This site on the HTH-type transcriptional activator HxlR posed a mixed chemical problem. A binder had to cover phenylalanines and leucines on neighboring helices, find partners for the polar groups of an adjacent loop, and accommodate charges of both signs nearby. The binder here was a nanobody. All structures were modeled, so read every outcome as a computed prediction, not a measurement.

Target sequence: MVLNCKYEAVLEVLFGKWKTVILFNLFSNGTMRFSELQKAIPDITKKMLTHHLRELEYHDIVHREVYQQVPPKVEYSISAYGRSLLPVLLAMNEWGMAHGKHLTELYGEESGQ

Starting nanobody: QLQLQESGPGLVKPSETLSLTCTVSGGSVSSGDYVWGWIRQPPGKGLEWIGHILGGRLTKYNPSLENRVTISVDTSKNQFSLKLSSVTAADTAVYYCARIDYEDLRDFLKSSDYRGQGTLVTVSS

Here is the predicted structure of the unmutated complex.
């Protein structure tokens, strides 16, 4: 059977381990500077964070605001359109938690993630 | 007109769970445009952010309290609630429920337009 699924569009926005983490930080904390995101995600490199923010901005999920002041201030936030992803991210998180509990039930505490 | 009203017991015994409800009128707790939260003021001290909830599901808690705090939403009653477990005398405070526009979410204490009058909860045996 061939299914007509549009999951590729979702993958283009959310692919990789960092995009969902970036989005959860912006949803949870509101507007953040680049350095605040780096601090919240200590394992991400500056290059990777820059890359993912640009992709998320291209898809209109993340809004980038540059304030003309000295020194310049750049902030990132979830766009109005990007708020439509919240139910998707929450469903992914809920399933992930249930899956972790399932693995703990199968393999004990050391296997539960 | 948006109104927030705290309700719950004013006296809680040590080691028990403090449970408060905020009833919202003139707005919807499930709206993704607003963040709903709890703050408190212990006697003689400044305001302390406890935590907040977005979209009825996404929570963030003060790290100093996060092991003891649960914030949840009841959309059918247009309410959100606070449970703080294992209370001690240090949890005696005036508790406020509050709202902030999501676009202003950066520092809940400074940006909230909270409208609750506050309710004193005393932890005492």
């Amino acid at each position: 059977m061939v299914l007509n699924c549009k999951y590729e569009a979702v993958l283009e926005v959310l692919f990789g381990k960092w995009k969902t983490v970036i989005l959860f930080n912006l949803f949870s904390n509101g507007t953040m500077r680049f350095s605040e995101l780096q601090k919240a995600i200590p394992d991400i490199t500056k290059k990777m964070l820059t890359h993912h923010l640009r992709e998320l901005e291209y898809h209109d999920i993340v809004h980038r605001e540059v304030y003309q002041q000295v020194p310049p201030k750049v902030e990132y936030s979830i766009s109005a359109y990007g708020r439509s992803l919240l139910p998707v991210l929450l469903a992914m998180n809920e399933w992930g938690m249930a899956h972790g509990k399932h693995l703990t039930e199968l393999y004990g505490e050391e296997s539960g993630q | 007109q948006l109104q927030l009203q705290e309700s719950g017991p004013g006296l809680v015994k040590p080691s028990e769970t403090l449970s408060l409800t905020c009833t919202v009128s003139g707005g919807s707790v499930s709206s993704g445009d607003y963040v709903w939260g709890w703050i408190r003021q212990p006697p003689g001290k400044g305001l302390e952010w406890i935590g907040h909830i977005l979209g009825g599901r996404l929570t963030k808690y003060n790290p100093s309290l996060e092991n003891r705090v649960t914030i949840s939403v009841d959309t059918s009653k247009n309410q959100f609630s606070l449970k703080l477990s294992s209370v001690t005398a240090a949890d005696t405070a005036v508790y406020y429920c509050a709202r902030i526009d999501y676009e202003d979410l950066r520092d809940f204490l400074k940006s909230s337009d909270y409208r609750g009058q506050g309710t004193l909860v005393t932890v005492s045996s």

Numbering is sequential along each chain and follows no antibody scheme.

At the start, Leu54 and Leu58 in the nanobody's CDR2 covered target Phe24, Phe27 and Leu86. From CDR3, Tyr102 lay against target Phe27 and Ile78, while Leu105 followed the target loop. Salt bridges joined binder Asp33 and Glu103 to target Arg83, binder Arg57 to target Glu94, and binder Arg106 to target Glu36 and Glu75. Each design was made from, and compared with, the best so far, called the working design.

## Design 1

Asp101→Pro/Tyr102→His, both in CDR3, ranked higher than the start and became the working design. The tyrosine had hydrogen-bonded to the backbone of target Leu26 and rested against Phe27, Gly30, Ile78 and Arg83. The smaller histidine bonded to the Phe27 backbone instead and stayed against Phe27 and Ile78. Position 101 made no lasting target contact either way, though proline may have stiffened the loop. Either mutation could have supplied the gain.

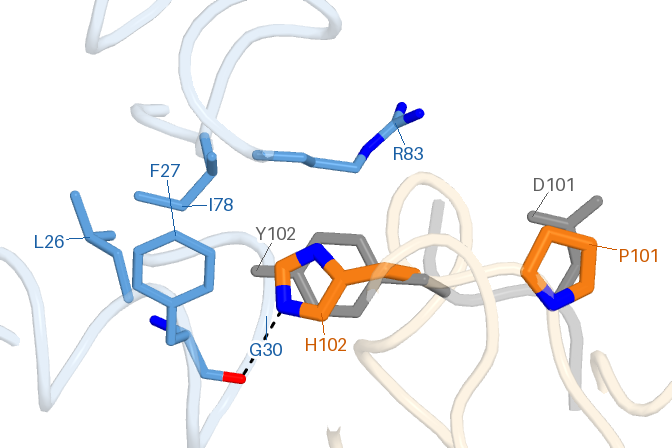
Tyr102→His and Asp101→Pro, with old side chains gray, new ones orange, and target Leu26, Phe27, Gly30, Ile78 and Arg83 blue. Only one of the repeated predictions is pictured each time, with dashes for its possible hydrogen bonds; the text goes by what most predictions agree on, which may be fewer bonds.

## Design 2

Arg106→His came out behind in the prediction and was dropped. Although close to the like charge of target Arg33, the arginine had paired with Glu36 and Glu75 and hydrogen-bonded to the Thr31 backbone. Histidine, shorter and mostly neutral, only grazed Asn29 and Thr31. Binder Leu105 also lost its backbone hydrogen bond to Thr31, suggesting that the arginine helped hold its neighbor in place.

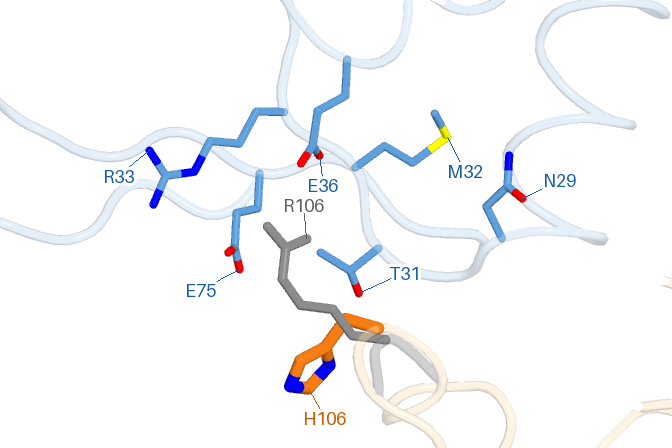
Arg106→His beside target Thr31, Arg33, Glu36 and Glu75.

## Design 3

With His102→Arg/Leu105→Ser, the nanobody was far less likely to bind, by the model. No reliable pose emerged, so the new contacts could not be read. The mutations removed both the ring against target Phe27 and Ile78 and the leucine against Asn29 and Gly30, and either loss may have unseated CDR3.

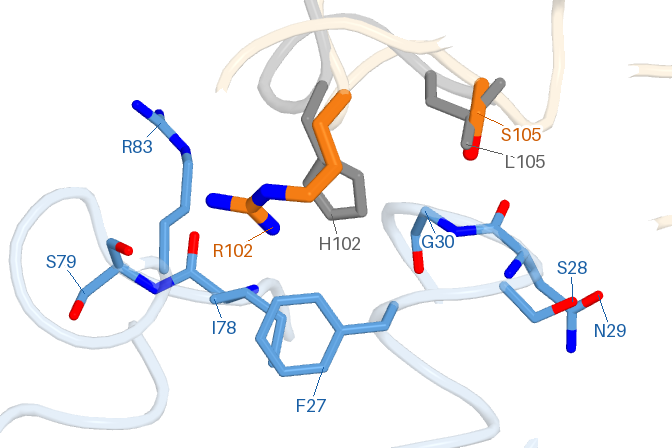
His102→Arg/Leu105→Ser laid onto the earlier design's pose, near target Phe27, Asn29, Gly30 and Ile78.

## Design 4

Gly32→Val in CDR1 was predicted to stabilize the complex and was carried forward. Glycine had only brushed target Arg83 and Leu86, whereas valine settled against Arg83, Leu86 and Pro87. As the sole mutation it earned the credit, probably because a compact, branched side chain covered nonpolar helix surface that glycine had left open.

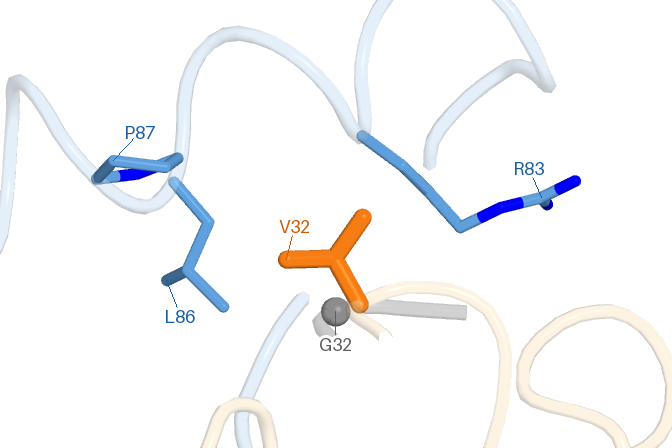
Gly32→Val with target Arg83, Leu86 and Pro87.

## Design 5

Ser30→Val/Ile100→Val/Asp104→Asn/Ser111→Ala came out ahead in the prediction, and all four joined the working design. None of these positions touched the target consistently, before or after. The visible change was at binder Arg106, which regained its salt bridge to target Glu36 and its hydrogen bond to the Thr31 backbone, absent in the model of design 4, and moved back near Arg33. An indirect effect on CDR3 shape was plausible, but no single mutation could be credited.

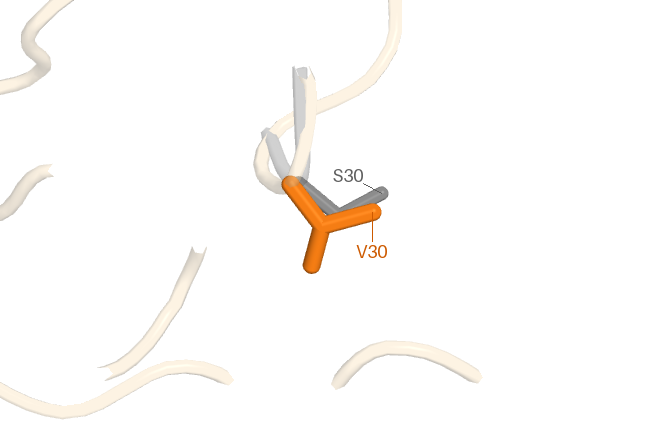
Ser30→Val, with no target residue close enough to be drawn.

## Design 6

Val32→Ile/His52→Asn/Gly55→Thr/Glu103→Arg ranked far lower. Isoleucine kept contact with target Arg83 but lost Leu86 and Pro87, and asparagine did not reproduce the hydrogen bond from binder His52 to the target Ser28 backbone. Threonine did gain packing against Leu86. The new arginine put a positive charge near target Arg83, so repulsion may have compounded the lost contacts.

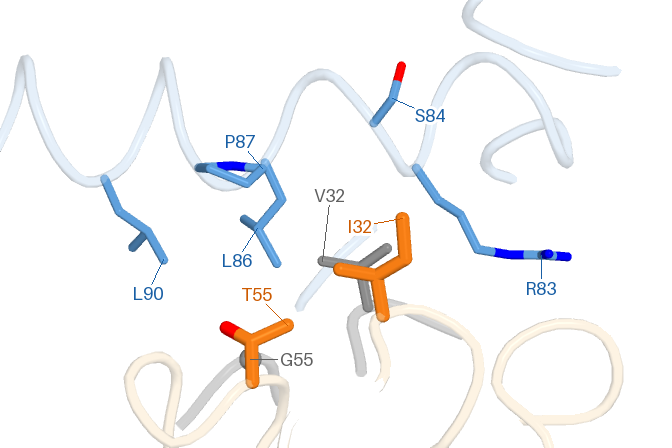
Val32→Ile and Gly55→Thr near target Arg83, Leu86, Pro87 and Leu90.

## Design 7

Arg57→Lys/Leu58→Trp/Lys60→Phe/Arg106→Leu was far inferior by the score, and the model could not place it with confidence. Previously, binder Leu58 had fitted against target Phe24, Phe27 and Ser28, binder Lys60 had hydrogen-bonded to target Asn29, and the arginines had paired with target glutamates. Tryptophan may have crowded its patch while the other mutations disrupted polar anchors, but these effects could not be separated.

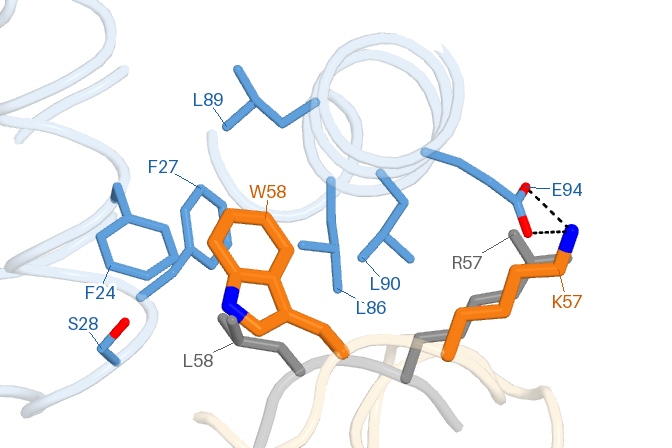
Leu58→Trp and Arg57→Lys with target Phe24, Phe27, Ser28, Leu90 and Glu94.

## Design 8

Arg57→His/Arg106→Thr was predicted to destabilize the complex greatly. Histidine still lay against target Leu90 but lacked the salt bridge to Glu94. Threonine only skimmed target Asn29 and Thr31, giving up the pairing with Glu36 and Glu75. Since replacing Arg106 alone had already hurt, its loss probably explained at least part of the drop.

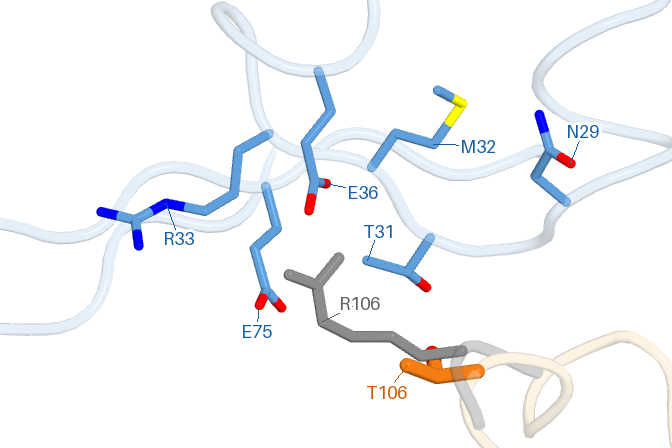
Arg106→Thr near target Asn29, Thr31, Glu36 and Glu75.

## Design 9

The prediction put Val32→Tyr/Asp33→Gln/Gly55→Val/Arg106→Tyr far behind. Binder Tyr32 still covered target Leu86 and Pro87, though not Arg83, and Val55 added packing against Leu86 and Leu90. However, the salt bridges from positions 33 and 106 vanished, and binder Leu58 slipped off target Ser28. Binder Glu103 picked up a bridge to Arg83, but apparently neither that nor the added nonpolar contact compensated.

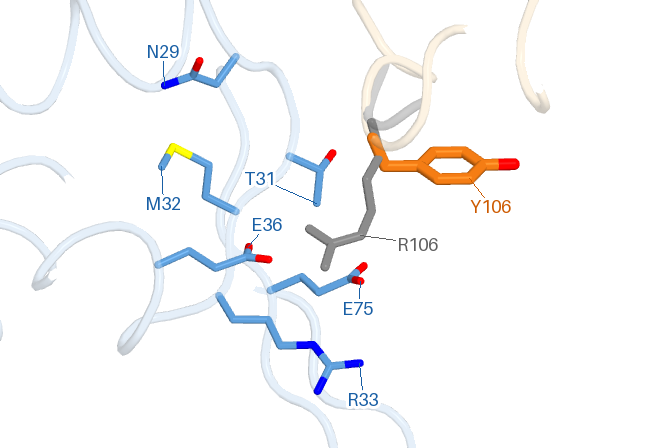
Arg106→Tyr alongside target Thr31, Arg33, Glu36 and Glu75.

## Design 10

Val29→Ile/Val32→Gly/Pro101→Asp/His102→Tyr, which restored three starting residues, ranked far lower. Glycine made a backbone hydrogen bond to target Arg83 but surrendered valine's packing. Tyrosine bonded to the target backbone at Leu26 and Phe27 but left Ile78, and binder Arg106 lost its bonds to Glu36 and Thr31. Binder positions 29 and 101 stayed off the interface. The result fitted the earlier gains and showed that new hydrogen bonds need not improve a design.

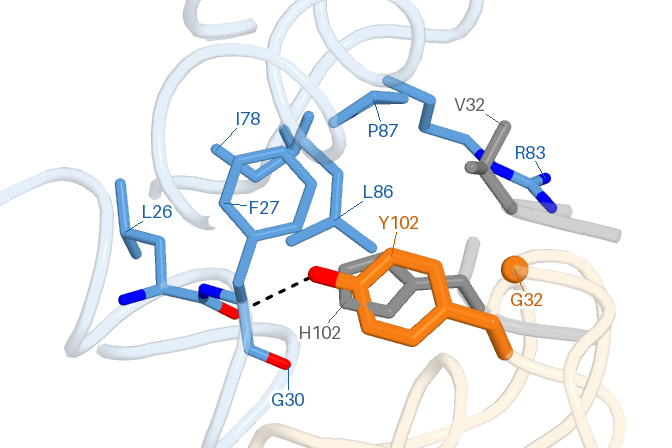
His102→Tyr and Val32→Gly with target Leu26, Phe27, Ile78, Arg83, Leu86 and Pro87.

## Design 11

His102→Gln made the nanobody less likely to bind, by the model. Glutamine hydrogen-bonded to the backbone of target Leu26 and Phe27, and binder Glu103 gained a salt bridge to Arg83. What disappeared was the ring's packing against Phe27, Ile78 and Arg83. This suggested that a flat surface mattered more here than additional polar bonds.

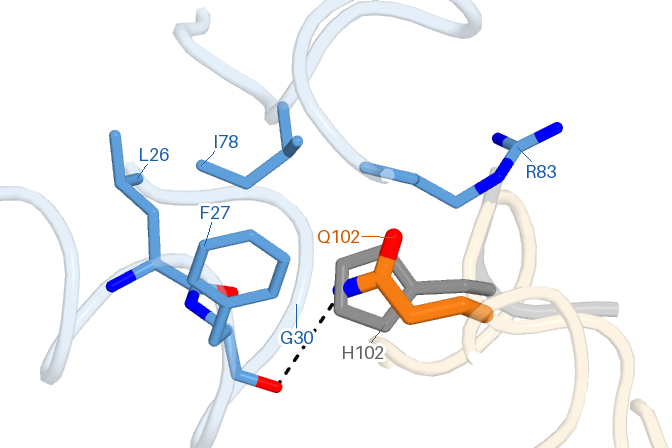
His102→Gln among target Leu26, Phe27, Ile78 and Arg83.

## Design 12

By the score, Val32→Ile/Asp33→Gln/His102→Phe/Leu105→Ser was far inferior. It gave no dependable pose to inspect. The mutations removed the aspartate paired with target Arg83 and, as in design 3, the leucine lying over Asn29 and Gly30. Both were reasonable suspects, but neither was isolated.

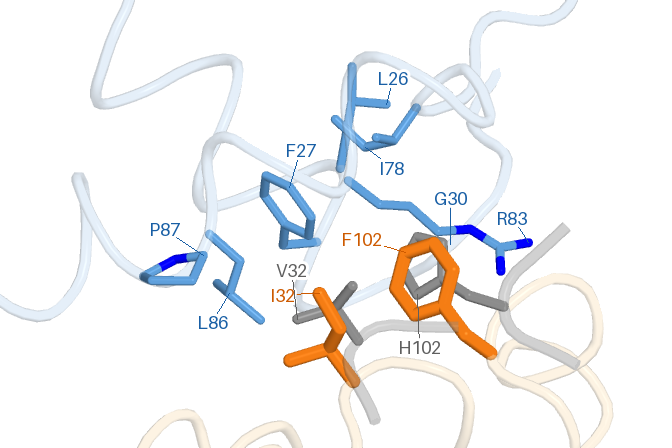
His102→Phe and Val32→Ile near target Phe27, Ile78, Arg83, Leu86 and Pro87.

## Design 13

Leu54→Arg was predicted to destabilize the complex severely, leaving no trustworthy pose. The leucine had sat against target Phe27 and Leu86, spanning the helices in the middle of the hydrophobic patch. A long, charged side chain there would probably have to shed water without finding a compensating partner.

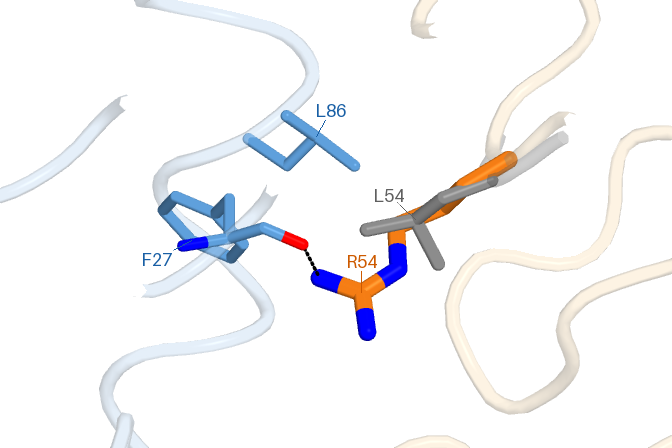
Leu54→Arg beside target Phe27 and Leu86.

## Design 14

Asp33→Ile ranked lower. The salt bridge to target Arg83 gave way to a glancing contact, and binder His102 also stopped packing against that arginine. Beyond its direct attraction, the aspartate may have held Arg83 where the ring could lean on it.

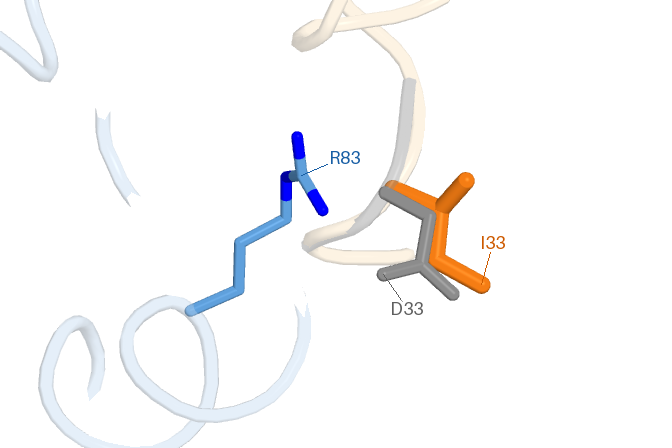
Asp33→Ile next to target Arg83.

## Design 15

His102→Phe/Leu105→Glu came out far behind in the prediction, with no convincing placement on the target. Phenylalanine kept a ring but could not make histidine's hydrogen bond to the target Phe27 backbone. Glutamate brought a charge to where leucine had covered target Asn29 and Gly30, which may have been costly to bury.

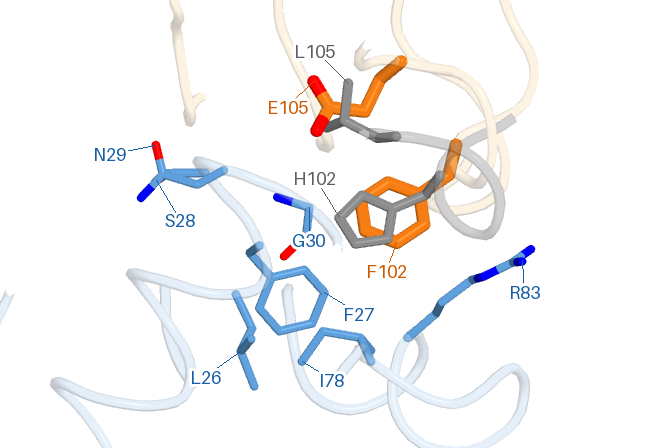
His102→Phe/Leu105→Glu with target Phe27, Asn29, Gly30, Ile78 and Arg83.

## Design 16

Gly55→Ala/Arg57→Glu/His102→Phe/Ser112→Ile ranked about level with the working design, which was retained. Phenylalanine preserved the packing against target Phe27, Ile78 and Arg83 without the hydrogen bond. Glutamate stayed against Leu90 but lost the bridge to Glu94, alanine lightly touched Leu86 and Leu90, and position 112 remained out of contact. Elsewhere, binder Glu103 paired with target Arg83 as Val32 lost its packing there.

Gains may have masked losses, but the Glu94 bridge looked dispensable in this combination. Tolerance of Phe102 also pointed toward the loss of Leu105 as the likelier trouble in designs 12 and 15.

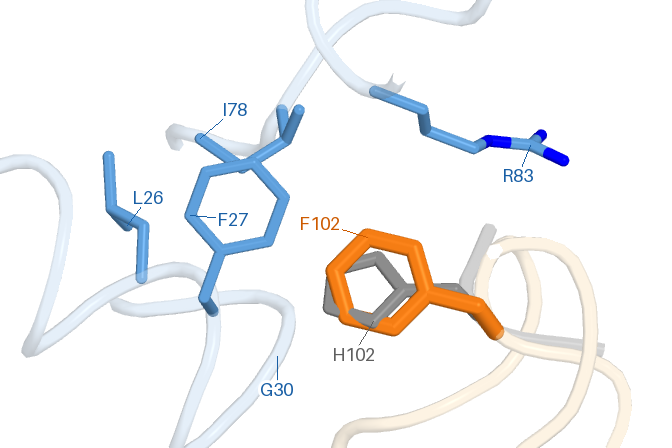
His102→Phe beside target Leu26, Phe27, Gly30, Ile78 and Arg83.

## Design 17

Asp33→Arg/Arg57→Ile/Thr59→Lys/Glu103→His was far less likely to bind, by the model, and its pose was too uncertain to interpret. The mutations removed acidic side chains near target Arg83, put a like charge in place of its salt-bridge partner, and gave up the pairing with Glu94. Binder Thr59 had only grazed target Ser28. Repulsion at Arg83 was a plausible but unproven cause.

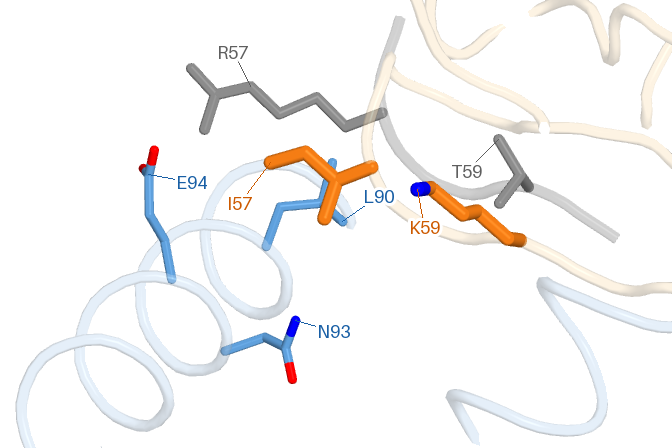
Arg57→Ile and Thr59→Lys with target Leu90, Asn93 and Glu94.

## What the predictions favored

Design 5 was the best overall, carrying Ser30→Val/Gly32→Val/Ile100→Val/Asp101→Pro/Tyr102→His/Asp104→Asn/Ser111→Ala. It ranked far higher than the start, although its predicted interface was only moderately confident.

Final nanobody: QLQLQESGPGLVKPSETLSLTCTVSGGSVVSVDYVWGWIRQPPGKGLEWIGHILGGRLTKYNPSLENRVTISVDTSKNQFSLKLSSVTAADTAVYYCARVPHENLRDFLKASDYRGQGTLVTVSS

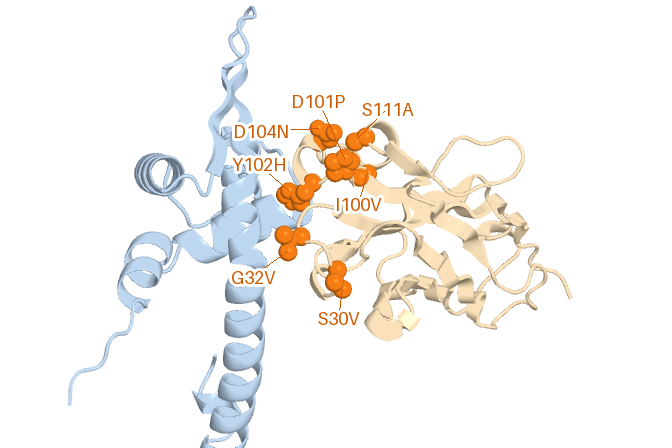
The whole final complex, with the target pale blue, the binder pale orange, and side chains that differ from the start as orange spheres.

The predictions favored a nonpolar center of modestly sized side chains: binder Leu54 against target Phe27 and Leu86, and Val32 against Arg83, Leu86 and Pro87. Binder Leu58 extended this patch to target Phe24, though it was never tested alone. At position 102 they favored a ring against target Phe27 and Ile78, with histidine retained and phenylalanine tolerated in one combination. Leu105 along the target loop also looked worth keeping, since every design replacing it lost a reliable pose, though always alongside a mutation at 102.

Around that center, the predictions favored matched charges, especially binder Asp33 facing target Arg83 and the long Arg106 reaching Glu36 and Glu75. Binder His52 and Lys60 supplied hydrogen bonds to target Ser28 and Asn29, with their individual value untested, and the bridge from Arg57 to target Glu94 seemed more negotiable. The changes to avoid, by the model, were an arginine in the hydrophobic center, a flexible polar side chain in place of the ring at 102, and the loss of the charges at 33 and 106.